# Side-chain replacements in a minibinder against an R3H domain-containing protein

The target, from a Candidatus Woesebacteria R3H domain-containing protein: MVAKLTKNNDEKLVKETSEELLKLIGVEVSCGVSYDNENKMYLLDIPAQDEAGLLIGKKGETINSFQVVLNQILRSKKGEWLRVVVNIADFREKEKNRMQELAQQTAVRARETGEPQNLYNLTASQRRTVHMTLSQEEDLQTVSVGEGNERYLIVSKK

The starting 64-residue minibinder: MYYYDESDEKVFKLLKKLIKEFVDDFDENLYESLYNSAFSAKSFLKIAAKKSPKARKLYEELFS

Modelled complex:
């Protein structure tokens, strides 16, 4: 009972707090909140609106900044960290599509040259997208190498 | 490459005051976390200052 009530209260807390924070900057929308069991985090979905585009910023810096503020407020209210990741409109979908395109371009280079192709400066999520994109290609392999911020992906012919 | 300076202190004060709009009882155990987060919150705080009269007034008091 306590665990079930806590989960419902947390989703409500995230939704209401997010909407109040958005209202502060003149963005009056109804947000979606869901829980990602695989990554153990709440997903905040801010719907597509022209005003919501202010929150994307260069390379998503403003989304990340909003997320920081939101998480600090939620921690202050809850007394402990809730992991909340923010998505605005189709930003995450566009990021995924860009990684899929990079994967295909990299595959072409690996096939044409016969040489391993290194992809640096990708997040774990981006590396996962490249790997999943190329997993259907029976003549290619992908391997992650390194640790932390230096982890990179190698795409090569089998 | 990043280091704390005078402008980070002002951003921290703005972030702290913003959070107090949402929370009645500010837990001092959050002080260090807010301090370390101030730079990352700067982009959003700038937008808030442009769009909210309350945030603009506060921003101008701290950064003018």
């Amino acid at each position: 009972m306590v665990a079930k009530l806590t989960k419902n209260n947390d989703e409500k807390l995230v939704k209401e707090t997010s909407e109040e924070l958005l209202k502060l900057i003149g963005v009056e929308v109804s947000c979606g909140v869901s829980y990602d069991n695989e990554n153990k985090m709440y997903l905040l979905d801010i719907p597509a609106q022209d005003e919501a585009g202010l929150l994307i910023g260069k390379k998503g810096e403003t989304i990340n900044s909003f997320q920081v503020v939101l998480n600090q407020i939620l921690r202050s209210k809850k007394g402990e960290w809730l992991r909340v990741v923010v998505n605005i409109a189709d930003f995450r979908e566009k990021e995924k599509n860009r990684m899929q395109e990079l994967a295909q371009q990299t595959a072409v280079r690996a096939r044409e040259t016969g040489e391993p192709q290194n992809l640096y400066n990708l997040t774990a999520s981006q590396r996962r997208t490249v790997h999943m994109t190329l997993s259907q290609e029976e003549d290619l392999q992908t391997v992650s190498v390194g640790e932390g911020n230096e982890r990179y992906l190698i795409v090569s012919k089998k | 490459m990043y280091y704390y300076d005078e402008s980070d202190e002002k951003v921290f004060k703005l972030l702290k005051k913003l959070i107090k709009e949402f929370v009645d009882d500010f837990d001092e155990n959050l002080y260090e976390s807010l301090y370390n987060s101030a730079f990352s919150a700067k982009s959003f705080l700038k937008i808030a200052a442009k769009k909210s009269p309350k945030a603009r007034k506060l921003y101008e008091e701290l950064f003018s």

The site is mostly helical. Target residues L21, L24, I25, F66, V69 and I73 form a hydrophobic patch, bordered by the polar T62, S65, Q72 and S76. The binder lays its first two helices across this surface, with its F44 in the middle.

All structures and binding effects here are computed predictions, and they may be mistaken. Each round starts from the baseline, the best design so far, and is judged against it.

## Round 1: L30W and I47S

With L30W and I47S, the design scores far below the baseline. Both sit on binder helix 2, where L30 rests against target R75 and S76, and I47 against target I25 and T62. The variant cannot be placed reliably, but crowding at one end and lost hydrophobic contact at the other are both plausible.

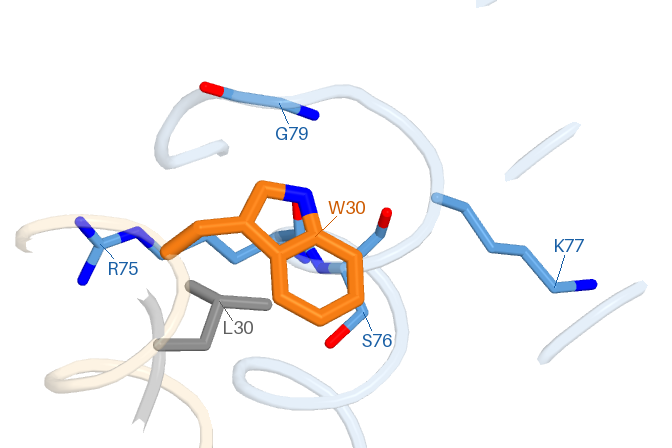
L30W, with the variant laid onto the earlier design's pose, shows the old side chain in gray, the new in orange, and target R75, S76, K77 and G79 in blue. Throughout, dashed lines are the polar contacts of just the one model drawn; only those that persist from model to model count as bonds in the text.

## Round 2: V23F and S37A

Predicted binding is greatly reduced by V23F and S37A. The binder's loop residue V23 lies against target S76 and K77, while S37 in helix 2 hydrogen-bonds to target Q72. Alanine lacks the hydroxyl for that bond, and phenylalanine may be too bulky for the loop. No dependable model of the complex emerges.

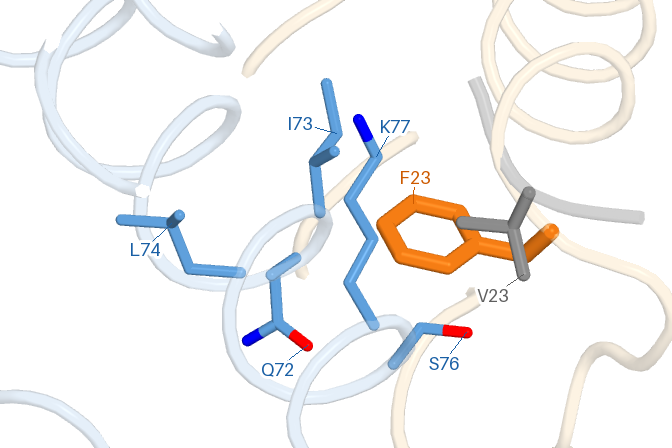
V23F is shown with target Q72, I73, S76 and K77.

## Round 3: F22M and L30V

The F22M and L30V variant underperforms badly in silico. F22, on binder helix 1, lays its ring against target E20, L21 and I73. Methionine gives up that flat surface, and valine may fall short of target R75 and S76. The new contacts are uncertain, and either replacement could be responsible.

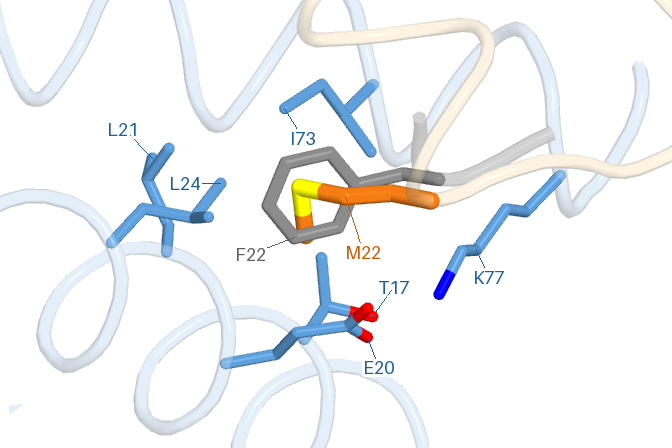
F22M appears among target E20, L21, L24 and I73.

## Round 4: S37N and I47L

Together, S37N and I47L are predicted to be deleterious. Both are modest changes to binder helix 2, yet the docking becomes uncertain. Asparagine reaches farther than serine and may meet target Q72 at a poor angle, while leucine presents a different shape to target I25 and T62.

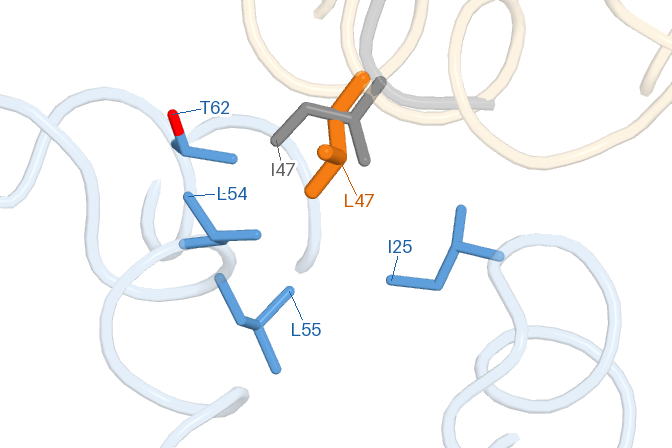
I47L is drawn beside target I25, L54, L55 and T62.

## Round 5: I47W and S52A

Combining I47W with S52A gives a design that scores below the baseline. An indole may fit poorly where isoleucine meets target I25 and T62, and the binder's loop residue S52, which touches target L24, loses its hydroxyl. Without a trustworthy complex, the cause remains open.

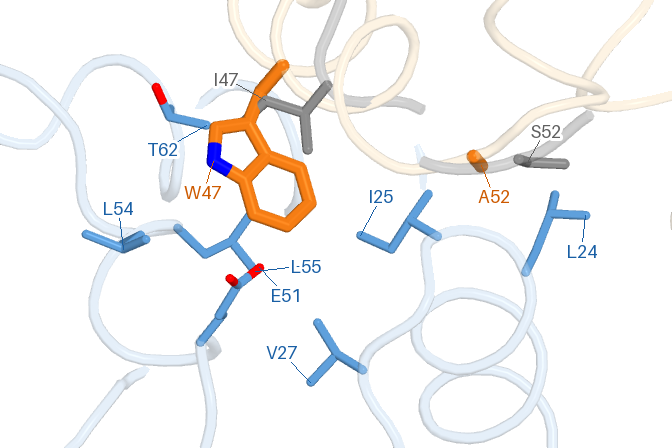
I47W and S52A are shown with target L24, I25, L54 and T62.

## Round 6: K17E and L18I

K17E and L18I reduce predicted binding. On binder helix 1, K17 has no persistent target contact, whereas L18 leans on target L24. The charge reversal could disturb the binder's own electrostatics, or the β-branched isoleucine could alter the packing. The variant's position is too uncertain to tell.

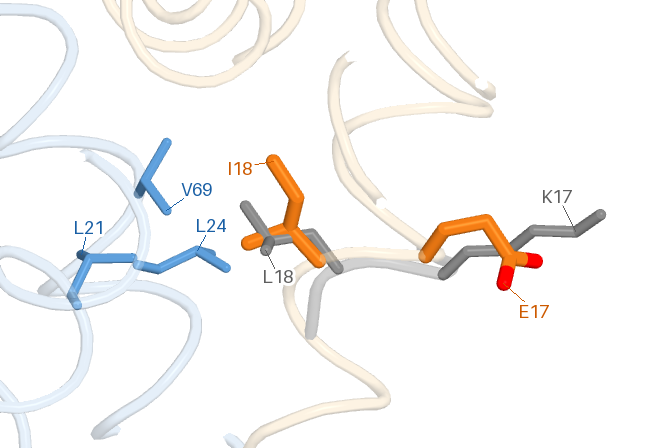
L18I and K17E appear with target L21, L24 and V69.

## Round 7: A41N and A48W

The pair A41N and A48W is predicted to be strongly deleterious. In binder helix 2, A41 shares a backbone hydrogen bond with target S65, and A48 only grazes target L24 and I25. Larger side chains may prop the helix away from the surface, though no reliable arrangement is available to confirm this.

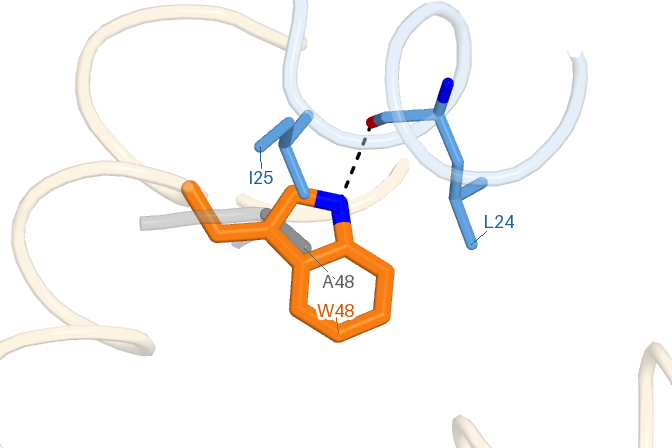
A48W is drawn next to target L24 and I25.

## Round 8: L34V and F44I

Predicted binding is sharply reduced with L34V and F44I. Binder F44 nestles among target L21, I25, L55, F66 and V69, and binder L34 rests on target Q72. Both replacements are smaller and β-branched, so they probably leave gaps and may weaken helix 2. Their own contacts cannot be assigned.

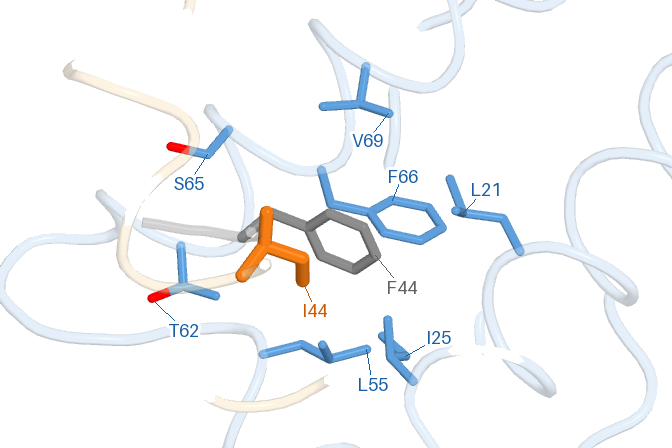
F44I is shown amid target L21, I25, L55, F66 and V69.

## Round 9: L18S and F44Y

The design carrying L18S and F44Y scores far below the baseline. Serine removes the hydrocarbon that binder L18 offers target L24, and tyrosine would bring a hydroxyl into the largely nonpolar pocket around binder F44. Burying an unpaired hydroxyl is generally costly, but with the docking unresolved, that is only an inference.

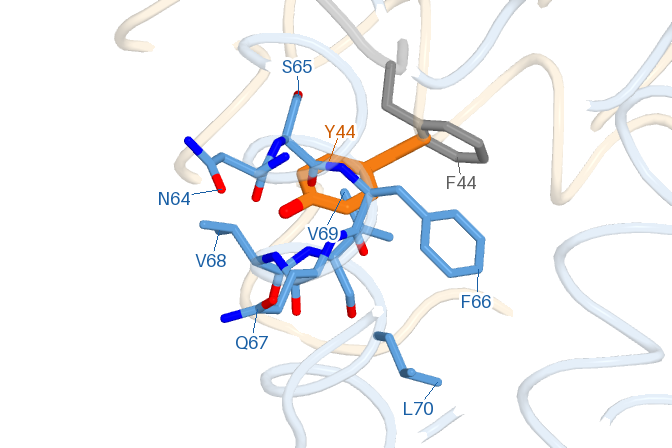
F44Y, with the variant laid onto the earlier design's pose, is shown with target S65, F66, V68 and V69.

## Round 10: I19V and K51R

I19V with K51R is predicted to be neutral, so the baseline stays. Binder K51, in helix 2, touches only target I25. Arginine keeps that contact, hydrogen-bonds to the I25 backbone, reaches target L54 and forms a salt bridge with target E51. On helix 1, the shorter V19 nearly loses touch with target Q72 and I73, so gain and loss may cancel.

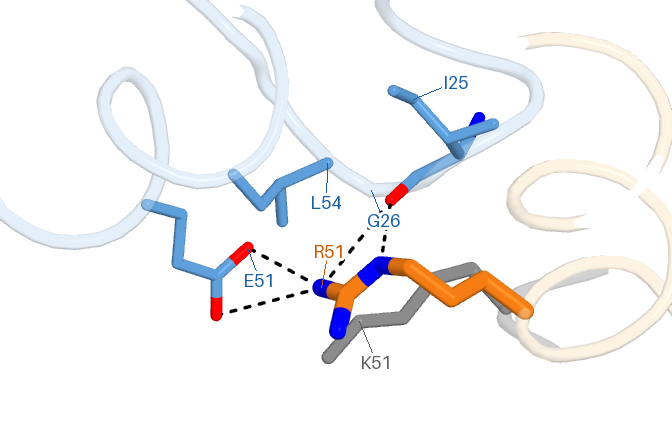
K51R is drawn with target I25, G26, E51 and L54.

## Round 11: I19V and V23N

Pairing I19V with V23N underperforms by a wide margin in silico. Valine trims the side chain facing target Q72 and I73, and asparagine makes the loop polar beside target S76 and K77. Losing hydrophobic surface at neighbouring sites may be too much for this interface, which no longer settles into a clear arrangement.

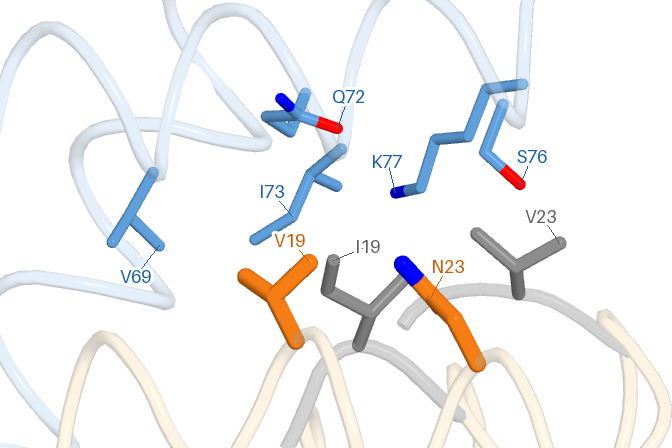
I19V and V23N appear with target Q72, I73, S76 and K77.

## Round 12: K51R

On its own, K51R scores below the baseline. The lysine's contact with target I25 gives way to an uncertain docking, so the arginine interactions of round 10 cannot be confirmed. This undercuts the idea that arginine simply offsets a harmful I19V, and the contacts do not explain the difference.

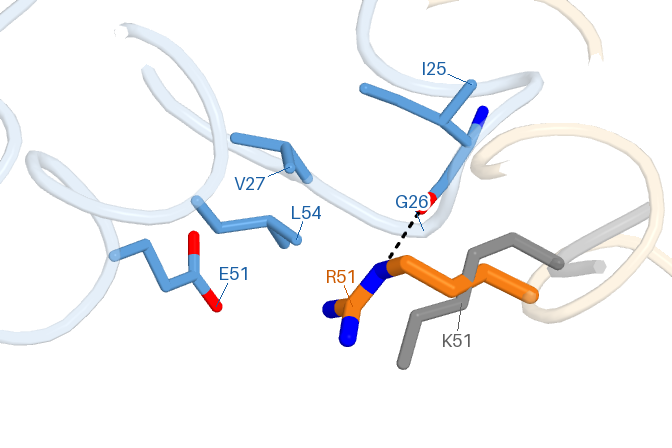
K51R is shown near target I25, V27, E51 and L54.

## Round 13: A55I

A55I improves predicted binding and enters the baseline. Alanine at this position on binder helix 3 has no lasting contact with the target, but isoleucine reaches target L24. The gain belongs to this one replacement, probably because it covers more of the hydrophobic patch, and it comes even though binder F44 loses contact with target L55.

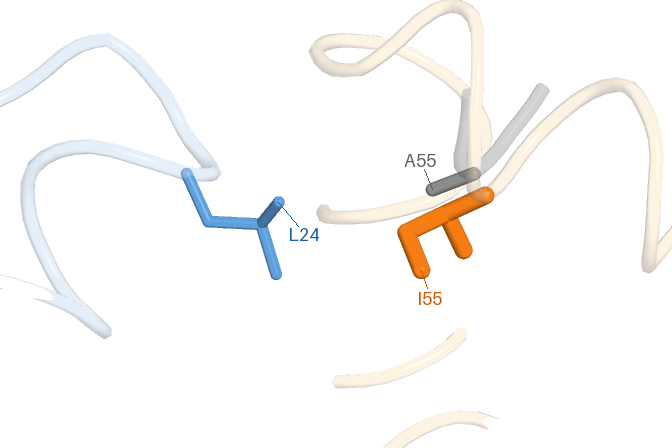
A55I is drawn beside target L24.

## Round 14: I47L and K51R

With I47L and K51R, the design outperforms the new baseline in silico, and both are kept. Binder I47 now lies against target L54 and T62, and leucine retains only L54. Binder R51 again adds the hydrogen bond to the target's I25 backbone, packing against its L54 and the salt bridge to its E51.

Both replacements appear in earlier variants that score below the start. Perhaps binder I55 steadies this end of the interface enough for arginine to engage, or leucine and arginine fit well together around target L54.

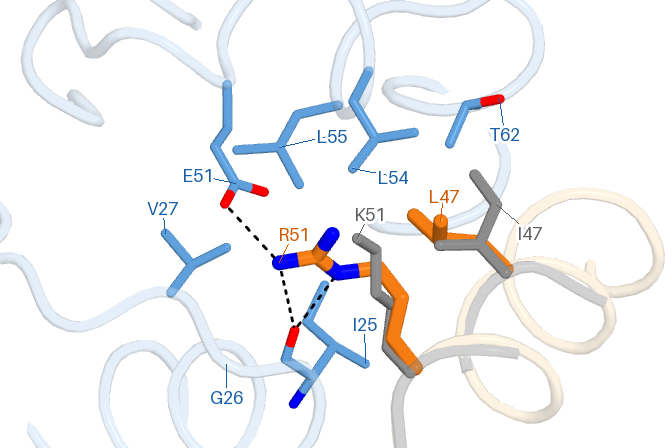
K51R and I47L are shown with target I25, E51, L54 and T62.

## Round 15: I19V and S43P

I19V and S43P are predicted to be beneficial, and both carry forward. In helix 2, binder S43 touches target E61 and hydrogen-bonds to target T62 and S65. Proline gives up those bonds and rests against E61 and S65. At binder position 19, contact shifts from target Q72 to I73.

Proline usually disrupts helices, but here its rigid ring may suit the local backbone shape. Given the earlier results with I19V, it is tempting to credit proline, though no variant isolates it.

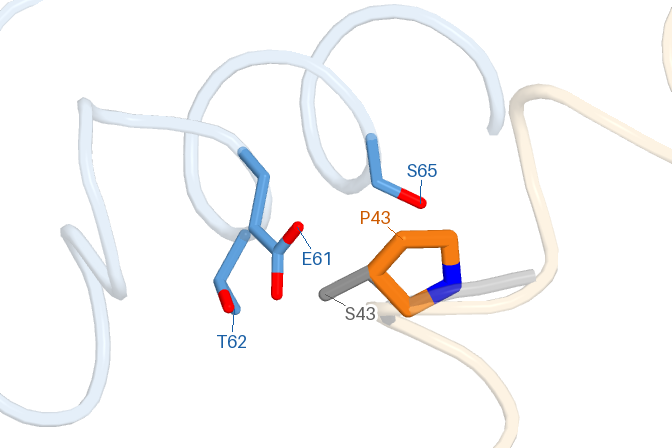
S43P appears with target E61, T62 and S65.

## Round 16: L15F and L58Y

Adding L15F and L58Y yields a design that scores above the baseline and replaces it. On binder helix 1, F15 keeps leucine's contact with target V69 and extends to Q72, suggesting a fuller fit. Position 58 on helix 3 has no consistent target contact before or after, so any contribution is probably indirect.

Elsewhere, binder L18 regains target L24, while binder V19, F22 and S37 lose packing against target I73, K77 and Q72, respectively.

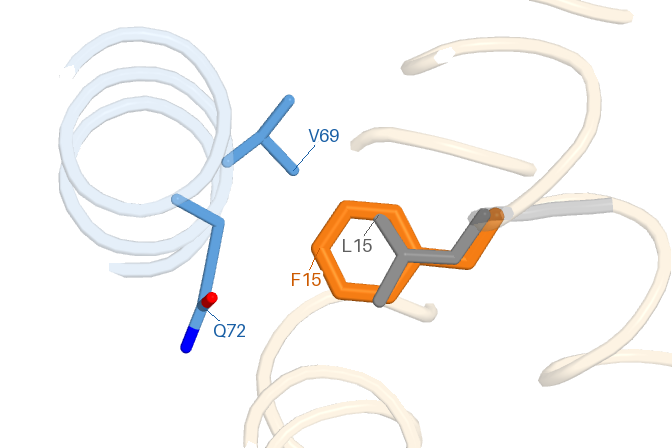
L15F is drawn with target V69 and Q72.

## Round 17: V23N and S40K

Predicted binding is essentially unchanged by V23N and S40K, and neither is kept. Where binder V23 simply touches target S76, asparagine adds hydrogen bonds to its side chain and backbone and reaches target K77. Binder K40 preserves serine's backbone hydrogen bond with target S65 and its contact with V68. Binder L18 and F22 both lose target L24, which may offset the new bonds.

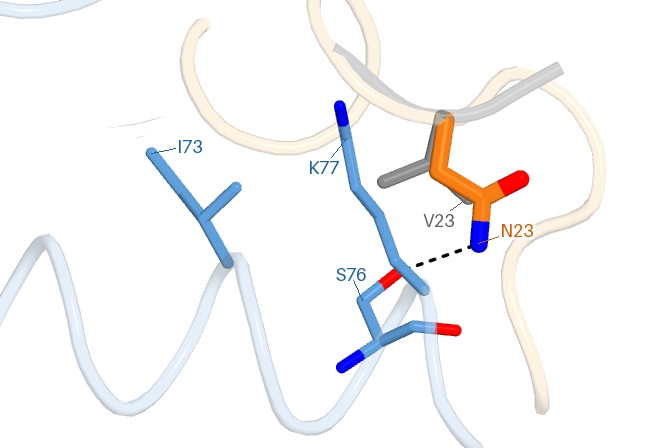
V23N is shown beside target I73, S76 and K77.

## Round 18: V23N

Alone, V23N is predicted to be neutral, and valine stays. The hydrogen bonds to target S76 form again and binder L18 gains target I73, but binder F22 loses target L24. Hydrogen bonds at an interface edge compete with water and may bring little net gain. Comparison with round 17 suggests that S40K also matters little.

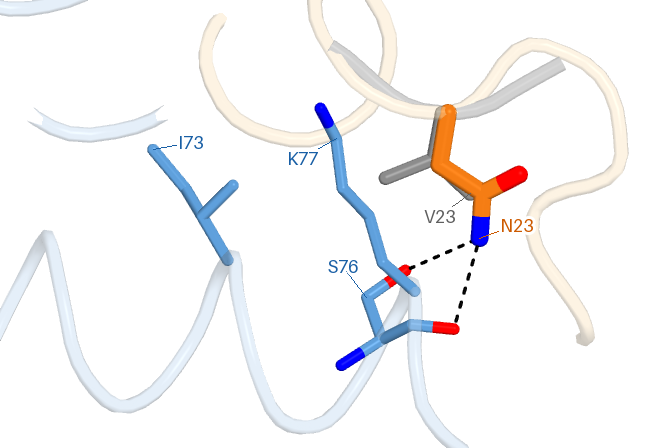
V23N appears with target I73, S76 and K77.

## The resulting design

The best design is that of round 16, carrying L15F, I19V, S43P, I47L, K51R, A55I and L58Y. It scores far above the start, and its interface is modelled with confidence.

Its sequence: MYYYDESDEKVFKLFKKLVKEFVDDFDENLYESLYNSAFSAKPFLKLAAKRSPKIRKYYEELFS

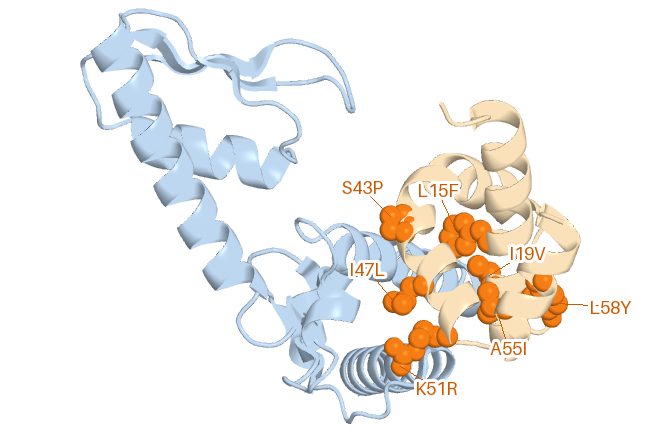
The whole final complex shows the target in pale blue and the binder in pale orange, with side chains that differ from the start as orange spheres.

## What this target wants from a binder

The predictions favor broad coverage of the hydrophobic patch. Binder F44 sits at its centre, F22 and F15 add aromatic surface from helix 1, and L18, S52 and I55 gather around target L24. A larger aliphatic residue at binder position 55 is the only gain traced to a single replacement.

Along the polar border, the favored binder keeps leucines at 30 and 34, and serines at 33 and 37 to hydrogen-bond with target Q72. Its positions 40, 41 and 44 engage target S65 through backbone hydrogen bonds, with P43 alongside. Binder R51 reaches target E51 and the I25 backbone, but accompanies a predicted gain only with L47 and I55 present.

The predictions argue against replacing binder F44 or F22, shrinking its interface leucines, or adding bulk at 23, 30, 41, 47 and 48, although these warnings all come from paired replacements in the starting design. They also give no advantage to extra hydrogen bonds with target S76 when packing on target L24 is lost in exchange.